# Reading a nanobody interface on 7,8-dihydroneopterin aldolase

A largely helical patch of 7,8-dihydroneopterin aldolase from Burkholderiales poses a mixed chemical problem. Nonpolar side chains, which benefit from burial, lie beside charged and polar ones, which need new partners when a binder displaces their water.

Target sequence: MPTRRIFISGLALDARIGILEHERRATQPLHIDAEFDIDIMRNVDDHDIHSVLDYRRLREAIVEECTQAHVNLIETLTEQVAARLLADFDEIRSLRLRISKPMAFSDCAAVGVEIQISR

Starting nanobody: EVQLVESGGGLVQPGRSLTLSCAASGFTIDRYGMGWYRQAPGKQRELVAAILYFLVNYADSVKGRFTISRDNAKNSIYLQMNSLRPEDTALYYCALSRRNLSFLPESNVDYWGQGTQVTVSS

Folding the sequences together gives this model.
Amino acid sequence: MPTRRIFISGLALDARIGILEHERRATQPLHIDAEFDIDIMRNVDDHDIHSVLDYRRLREAIVEECTQAHVNLIETLTEQVAARLLADFDEIRSLRLRISKPMAFSDCAAVGVEIQISR
Amino acid sequence: EVQLVESGGGLVQPGRSLTLSCAASGFTIDRYGMGWYRQAPGKQRELVAAILYFLVNYADSVKGRFTISRDNAKNSIYLQMNSLRPEDTALYYCALSRRNLSFLPESNVDYWGQGTQVTVSS
């Protein structure tokens, strides 16, 4: 079965995440990278946006989950986002999702968590 | 017509167990956020447990004692309640949301069951 990969690279947002005192009082930057493997089940119609999975909806779901409430662990947030995406978008066969804290250490570009789930 | 029907409530002694069931009809539940809410007399309705795909969440007061599960073949969710306490006495409601926020907020619940009473007393 042929597949298409949709990707979101370097999505930047501010989130309330972490257990440290300063993390509880303010937002911090997160970077989100995601890849979605989609089965190609029908022909693309250049005049019908509904013939393809709209990546704007994927982005909106990620942002909504990341900004809904304070989350203590980045692992927890990563699972929450993954569950939301797989529940909302039946088209996704395989999901890779990485959430990074770019400001955690001065000697790392970022640290974070990545999850990969296949149906 | 979407219907959620709870069963399994009753009167039990502290420390005992009950299993609540919620059977859905008119709707396939496998991709939607579902959960259990409860309301004790004189209290606000509160979330007990929620399930969305592989993700489960519990109220702090029930963690380690209650387990939510889903059986897609029976179009049902369950709440296994162990080590019941008098404070667990409440009317328990099944809830379903078509918006799949991971924590199942009450404002997003689209369908409620009628509720099943759980009473824990000596």

Residues are numbered sequentially along each chain, not by an antibody scheme. Every structure and every effect on binding here is computed rather than measured. Each mutant is built from the running best and compared with it, and only predicted improvements are carried forward.

## F54->V

Binder F54, in CDR2, rests against target E79, A82, A83 and I117. Which way does valine shift the predicted affinity?

Result: Downward; affinity likely drops. The mutant cannot be placed reliably on the target. Valine is probably too short to cover the surface that the ring spans.

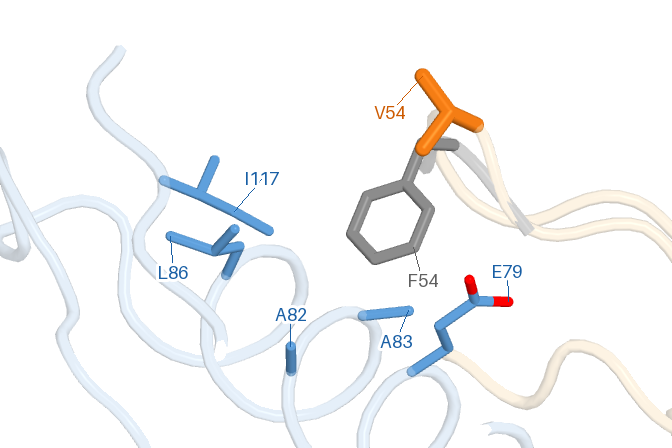
F54->V laid onto the earlier pose, with the old side chain gray, the new one orange, and target residues including A82, A83 and I117 blue. Dashes in these pictures mark polar contacts in a single prediction; the description keeps to bonds found in a majority of the models.

## Y53->L

Binder Y53, in CDR2, touches target L86 and hydrogen-bonds to target R119. Is the leucine mutant a stronger binder?

Result: Yes, it is predicted to be stronger, and it becomes the running best. L53 gives up the hydrogen bond but contacts target A87 as well as L86. A branched aliphatic group may fit this nonpolar patch more closely.

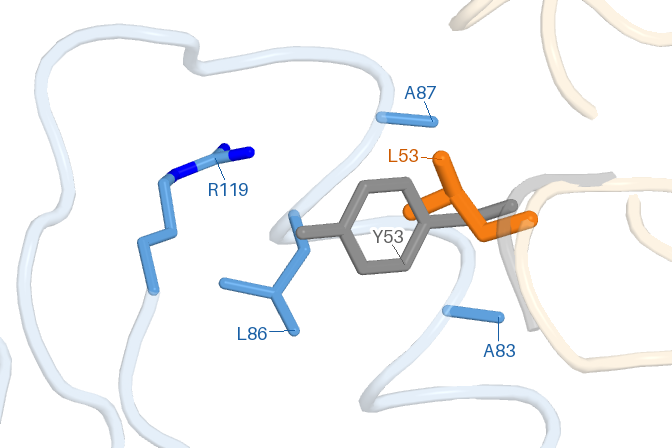
Y53->L beside target L86, A87 and R119.

## L101->S

Binder L101, in CDR3, lies against target E64. Would you keep the serine mutant or drop it?

Result: Keep it; predicted binding improves greatly, and S101 joins L53 in the running best. Serine hydrogen-bonds to target Q68. The backbone of binder N100 now bonds to target R84, and binder F103 reaches target A69. Binder R99 loses its salt bridge to target E64, and N100 leaves target A87. A small hydroxyl group plausibly suits these polar surroundings and lets the loop settle differently.

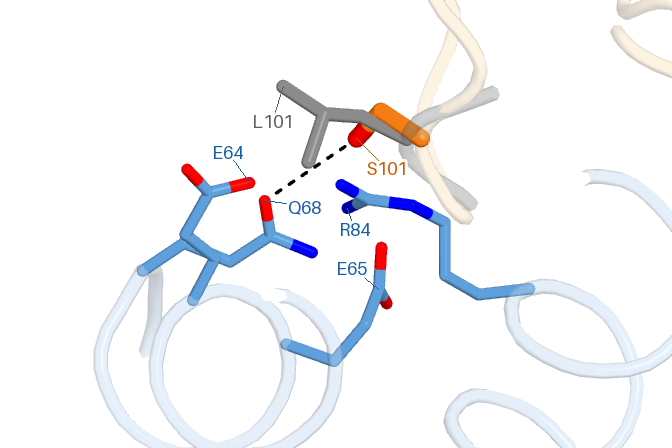
L101->S among target E64, E65, Q68 and R84.

## N100->R

Binder N100, in CDR3, hydrogen-bonds to target D88 and, through its backbone, to target R84. Does arginine help, hurt or make no difference?

Result: It hurts predicted binding badly. No dependable bound arrangement emerges. Although arginine could pair with an aspartate, its length may not fit, and target R84 could repel it.

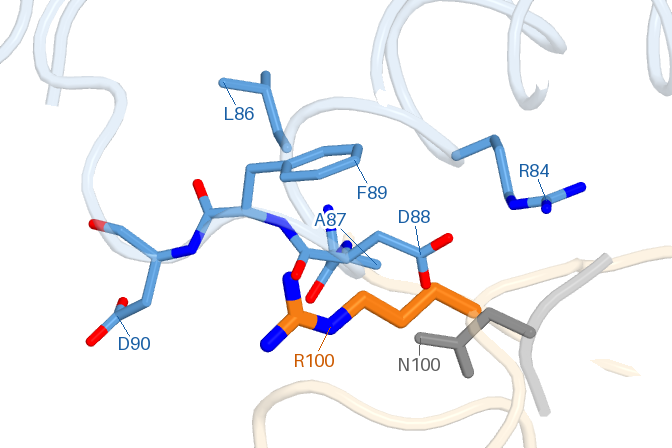
N100->R laid onto the earlier pose, near target R84, A87 and D88.

## S101->K

Binder S101 hydrogen-bonds to target Q68. Predict the direction in which lysine shifts affinity.

Result: Downward; affinity likely drops steeply, and the binding geometry becomes uncertain. Nearby target glutamates evidently do not make lysine welcome. Since leucine also fares worse than serine, small size may matter here.

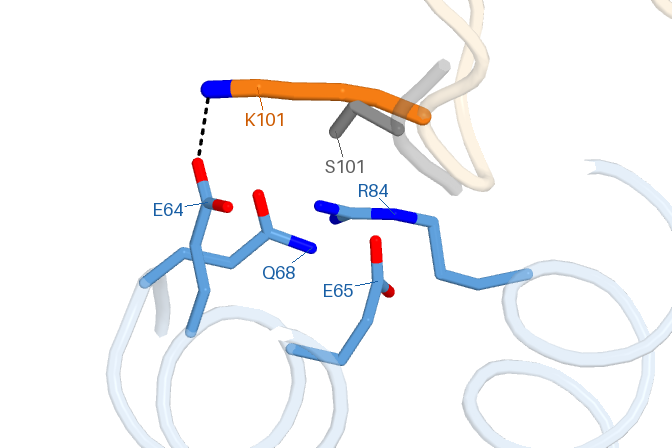
S101->K near target E64, E65 and Q68.

## L55->V

Binder L55, in CDR2, contacts target E79, Q80 and A83. Is the valine mutant a stronger binder?

Result: No, it is expected to bind about as well, so L55 stays. Valine touches the same residues, which suggests that either aliphatic group suffices. Among nearby shifts, binder N57 gains a hydrogen bond to target Q80, while binder S102 loses its bond to target Q68.

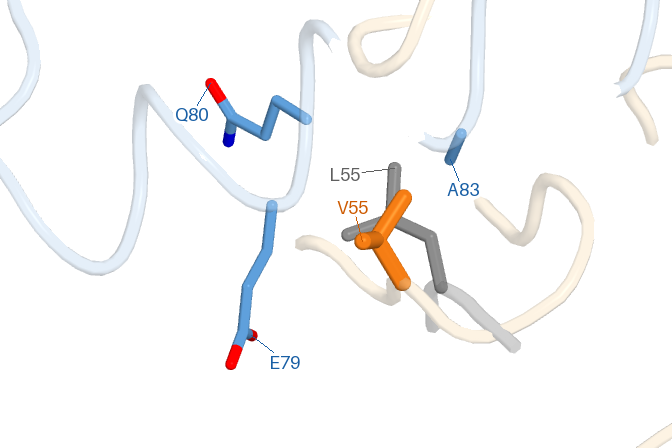
L55->V against target E79, Q80 and A83.

## F103->I

Binder F103, in CDR3, sits against target loop residues Q68 and A69. Would you keep the isoleucine mutant or drop it?

Result: Keep it; modelled binding improves, and I103 enters the running best. It retains target Q68 but loses A69, and binder F54 no longer touches target E79. The contacts alone do not explain the gain.

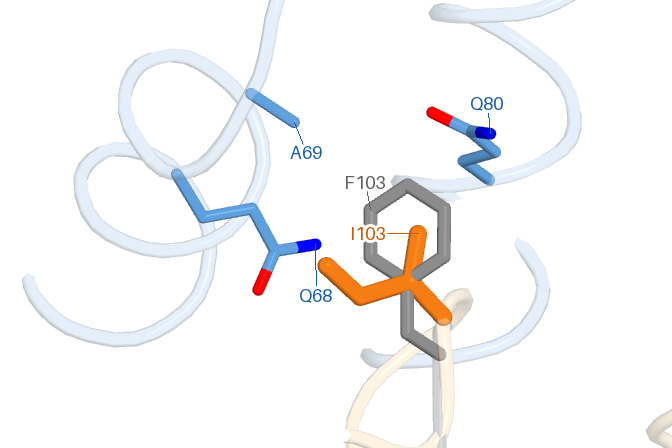
F103->I beside target Q68, A69 and Q80.

## S102->R

Binder S102, in CDR3, hydrogen-bonds to target E65 through both backbone and side chain. It also bonds to target Q68 and touches Q80. Rate arginine here: helpful, harmful or neutral?

Result: Very harmful to predicted binding. The nanobody has no convincing placement. Serine appears to occupy a tight polar niche, where arginine's bulk would disrupt the hydrogen bonds.

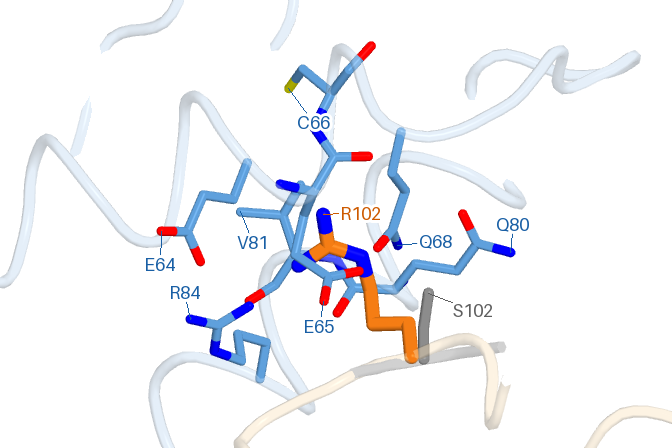
S102->R laid onto the earlier pose, among target E65, Q68, Q80 and R84.

## L52->F

Binder L52, in CDR2, covers target A83 and A87. Which way does phenylalanine move the predicted affinity?

Result: Downward; affinity likely falls sharply, and no trustworthy complex emerges. These alanines lie a helical turn apart and probably allow a close approach that leaves little room for a rigid ring.

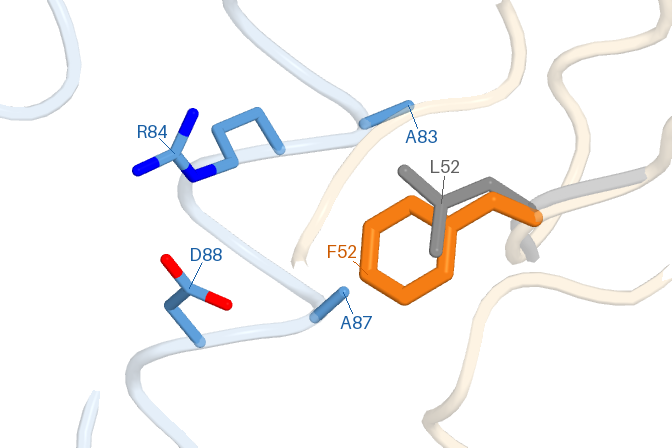
L52->F laid onto the earlier pose, by target A83, R84 and A87.

## N100->R with I103 present

The running best now carries I103, and its N100 still bonds to target R84 and D88. Is the arginine mutant a stronger binder in this setting?

Result: No, it is predicted to be far weaker. Its placement is again unreliable, suggesting that the mismatch is local and is not relieved by the change at binder position 103.

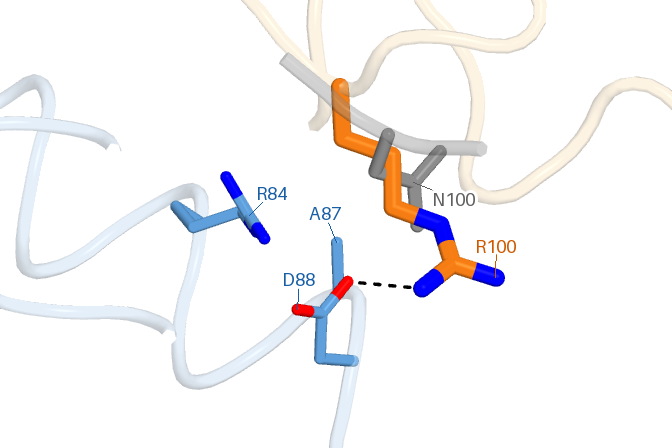
N100->R near target R84, A87 and D88.

## F54->L

Binder F54 now contacts target A82, A83 and the strand residue I117. Would you keep the leucine mutant or drop it?

Result: Drop it; computed binding suffers. Leucine makes no consistent contact with the target. Taken with the valine result, this suggests that the site needs the ring's reach or flat shape as well as nonpolar character.

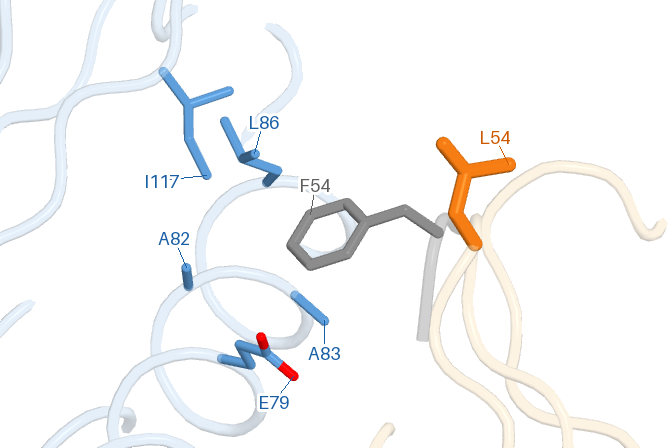
F54->L facing target A82, A83 and I117.

## L53->F

Binder L53 nestles against target L86 and A87. Does phenylalanine help, hurt or make no difference?

Result: It hurts predicted binding. The ring keeps target L86 but loses A87, although binder L52 gains target R84 and binder F54 regains target E79. Both tyrosine and phenylalanine trail leucine, pointing to aliphatic shape as the likely advantage.

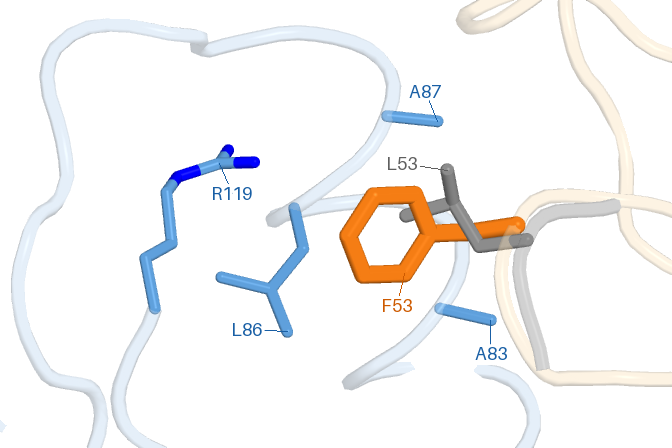
L53->F beside target L86, A87 and R119.

## R99->G

Binder R99, in CDR3, has no persistent target contact in the running best. Predict the direction in which glycine shifts affinity.

Result: Downward; affinity likely drops a great deal. Glycine only grazes target R84 and D88. Some packing is gained elsewhere, but binder N100 loses its backbone bond to target R84. Glycine's flexibility may unsettle the loop that positions these polar groups.

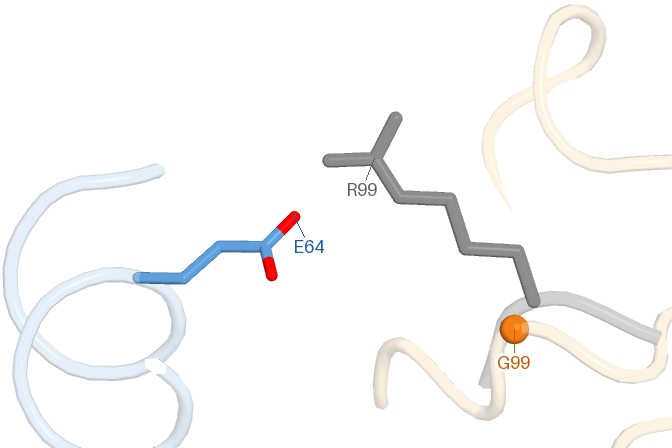
R99->G near target E64.

## N100->Y

Binder N100 links target R84 and D88 through hydrogen bonds. Is the tyrosine mutant a stronger binder?

Result: No, it is expected to be much weaker, and its position on the target is unresolved. Tyrosine and arginine differ in charge but are both large, so crowding is a plausible shared cause.

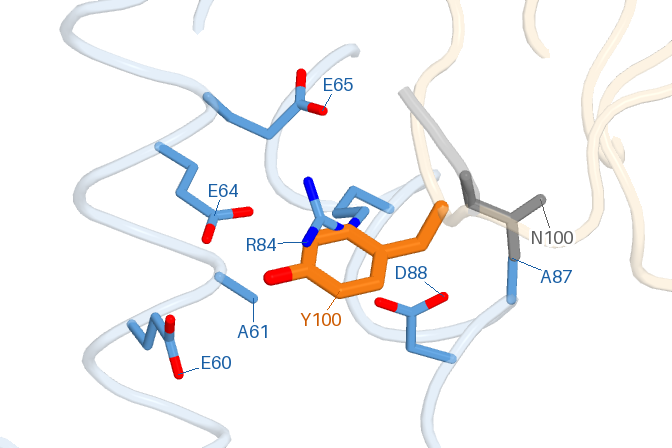
N100->Y laid onto the earlier pose, near target E64, R84 and D88.

## L55->P

Binder L55 lies along target E79, Q80 and A83. Would you keep the proline mutant or drop it?

Result: Drop it; predicted binding suffers severely. Proline holds no lasting contact, and binder R31, L52 and L53 all lose target A87. New contacts, including a backbone bond from binder V56 to target Q80, do not compensate. Proline's constrained backbone probably distorts CDR2.

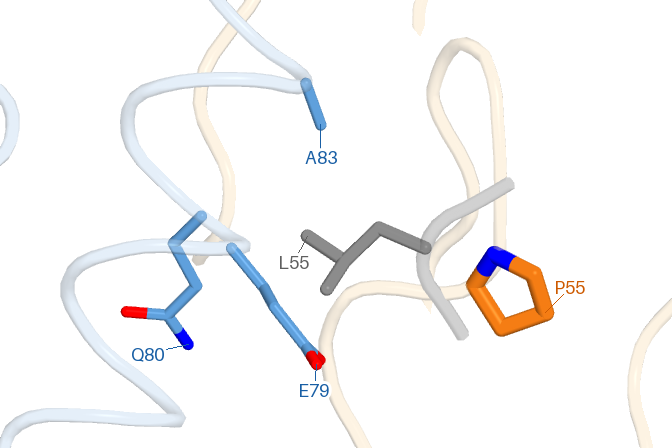
L55->P by target E79, Q80 and A83.

## What this target wants from a binder

The best design overall carries Y53->L/L101->S/F103->I. Its interface is modelled with confidence, and it is predicted to bind far better than the start.

Final sequence: EVQLVESGGGLVQPGRSLTLSCAASGFTIDRYGMGWYRQAPGKQRELVAAILLFLVNYADSVKGRFTISRDNAKNSIYLQMNSLRPEDTALYYCALSRRNSSILPESNVDYWGQGTQVTVSS

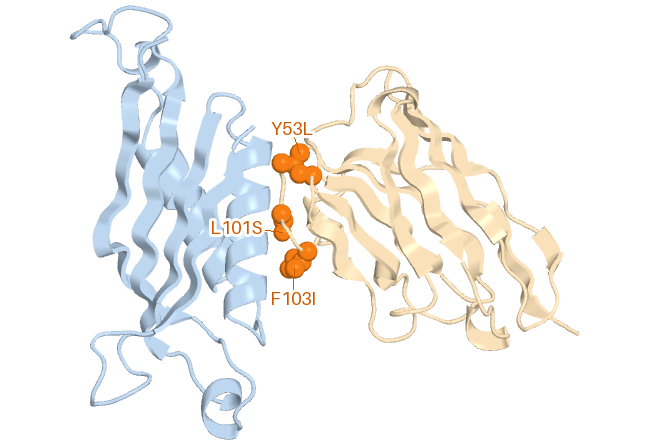
The final complex, with the target pale blue, the binder pale orange and the side chains that differ from the start as orange spheres.

In CDR2, the predictions favor nonpolar side chains of particular shapes: leucines at 52 and 53 over target A83, L86 and A87, phenylalanine at 54 reaching target I117, and leucine or valine at 55. From CDR1, R31 adds a hydrogen bond to the backbone of target A87.

In CDR3, they favor compact polar residues: N100 for target R84 and D88, S101 for target Q68, and S102 for target E65 and Q68. Isoleucine is preferred to phenylalanine at binder position 103.

On the binder, the predictions argue against rings at 52 and 53, smaller aliphatic groups at 54, and bulky side chains at 100 to 102, even where charges look complementary. They also disfavor proline at 55 and glycine at 99, probably because both alter the loops that present the contacts.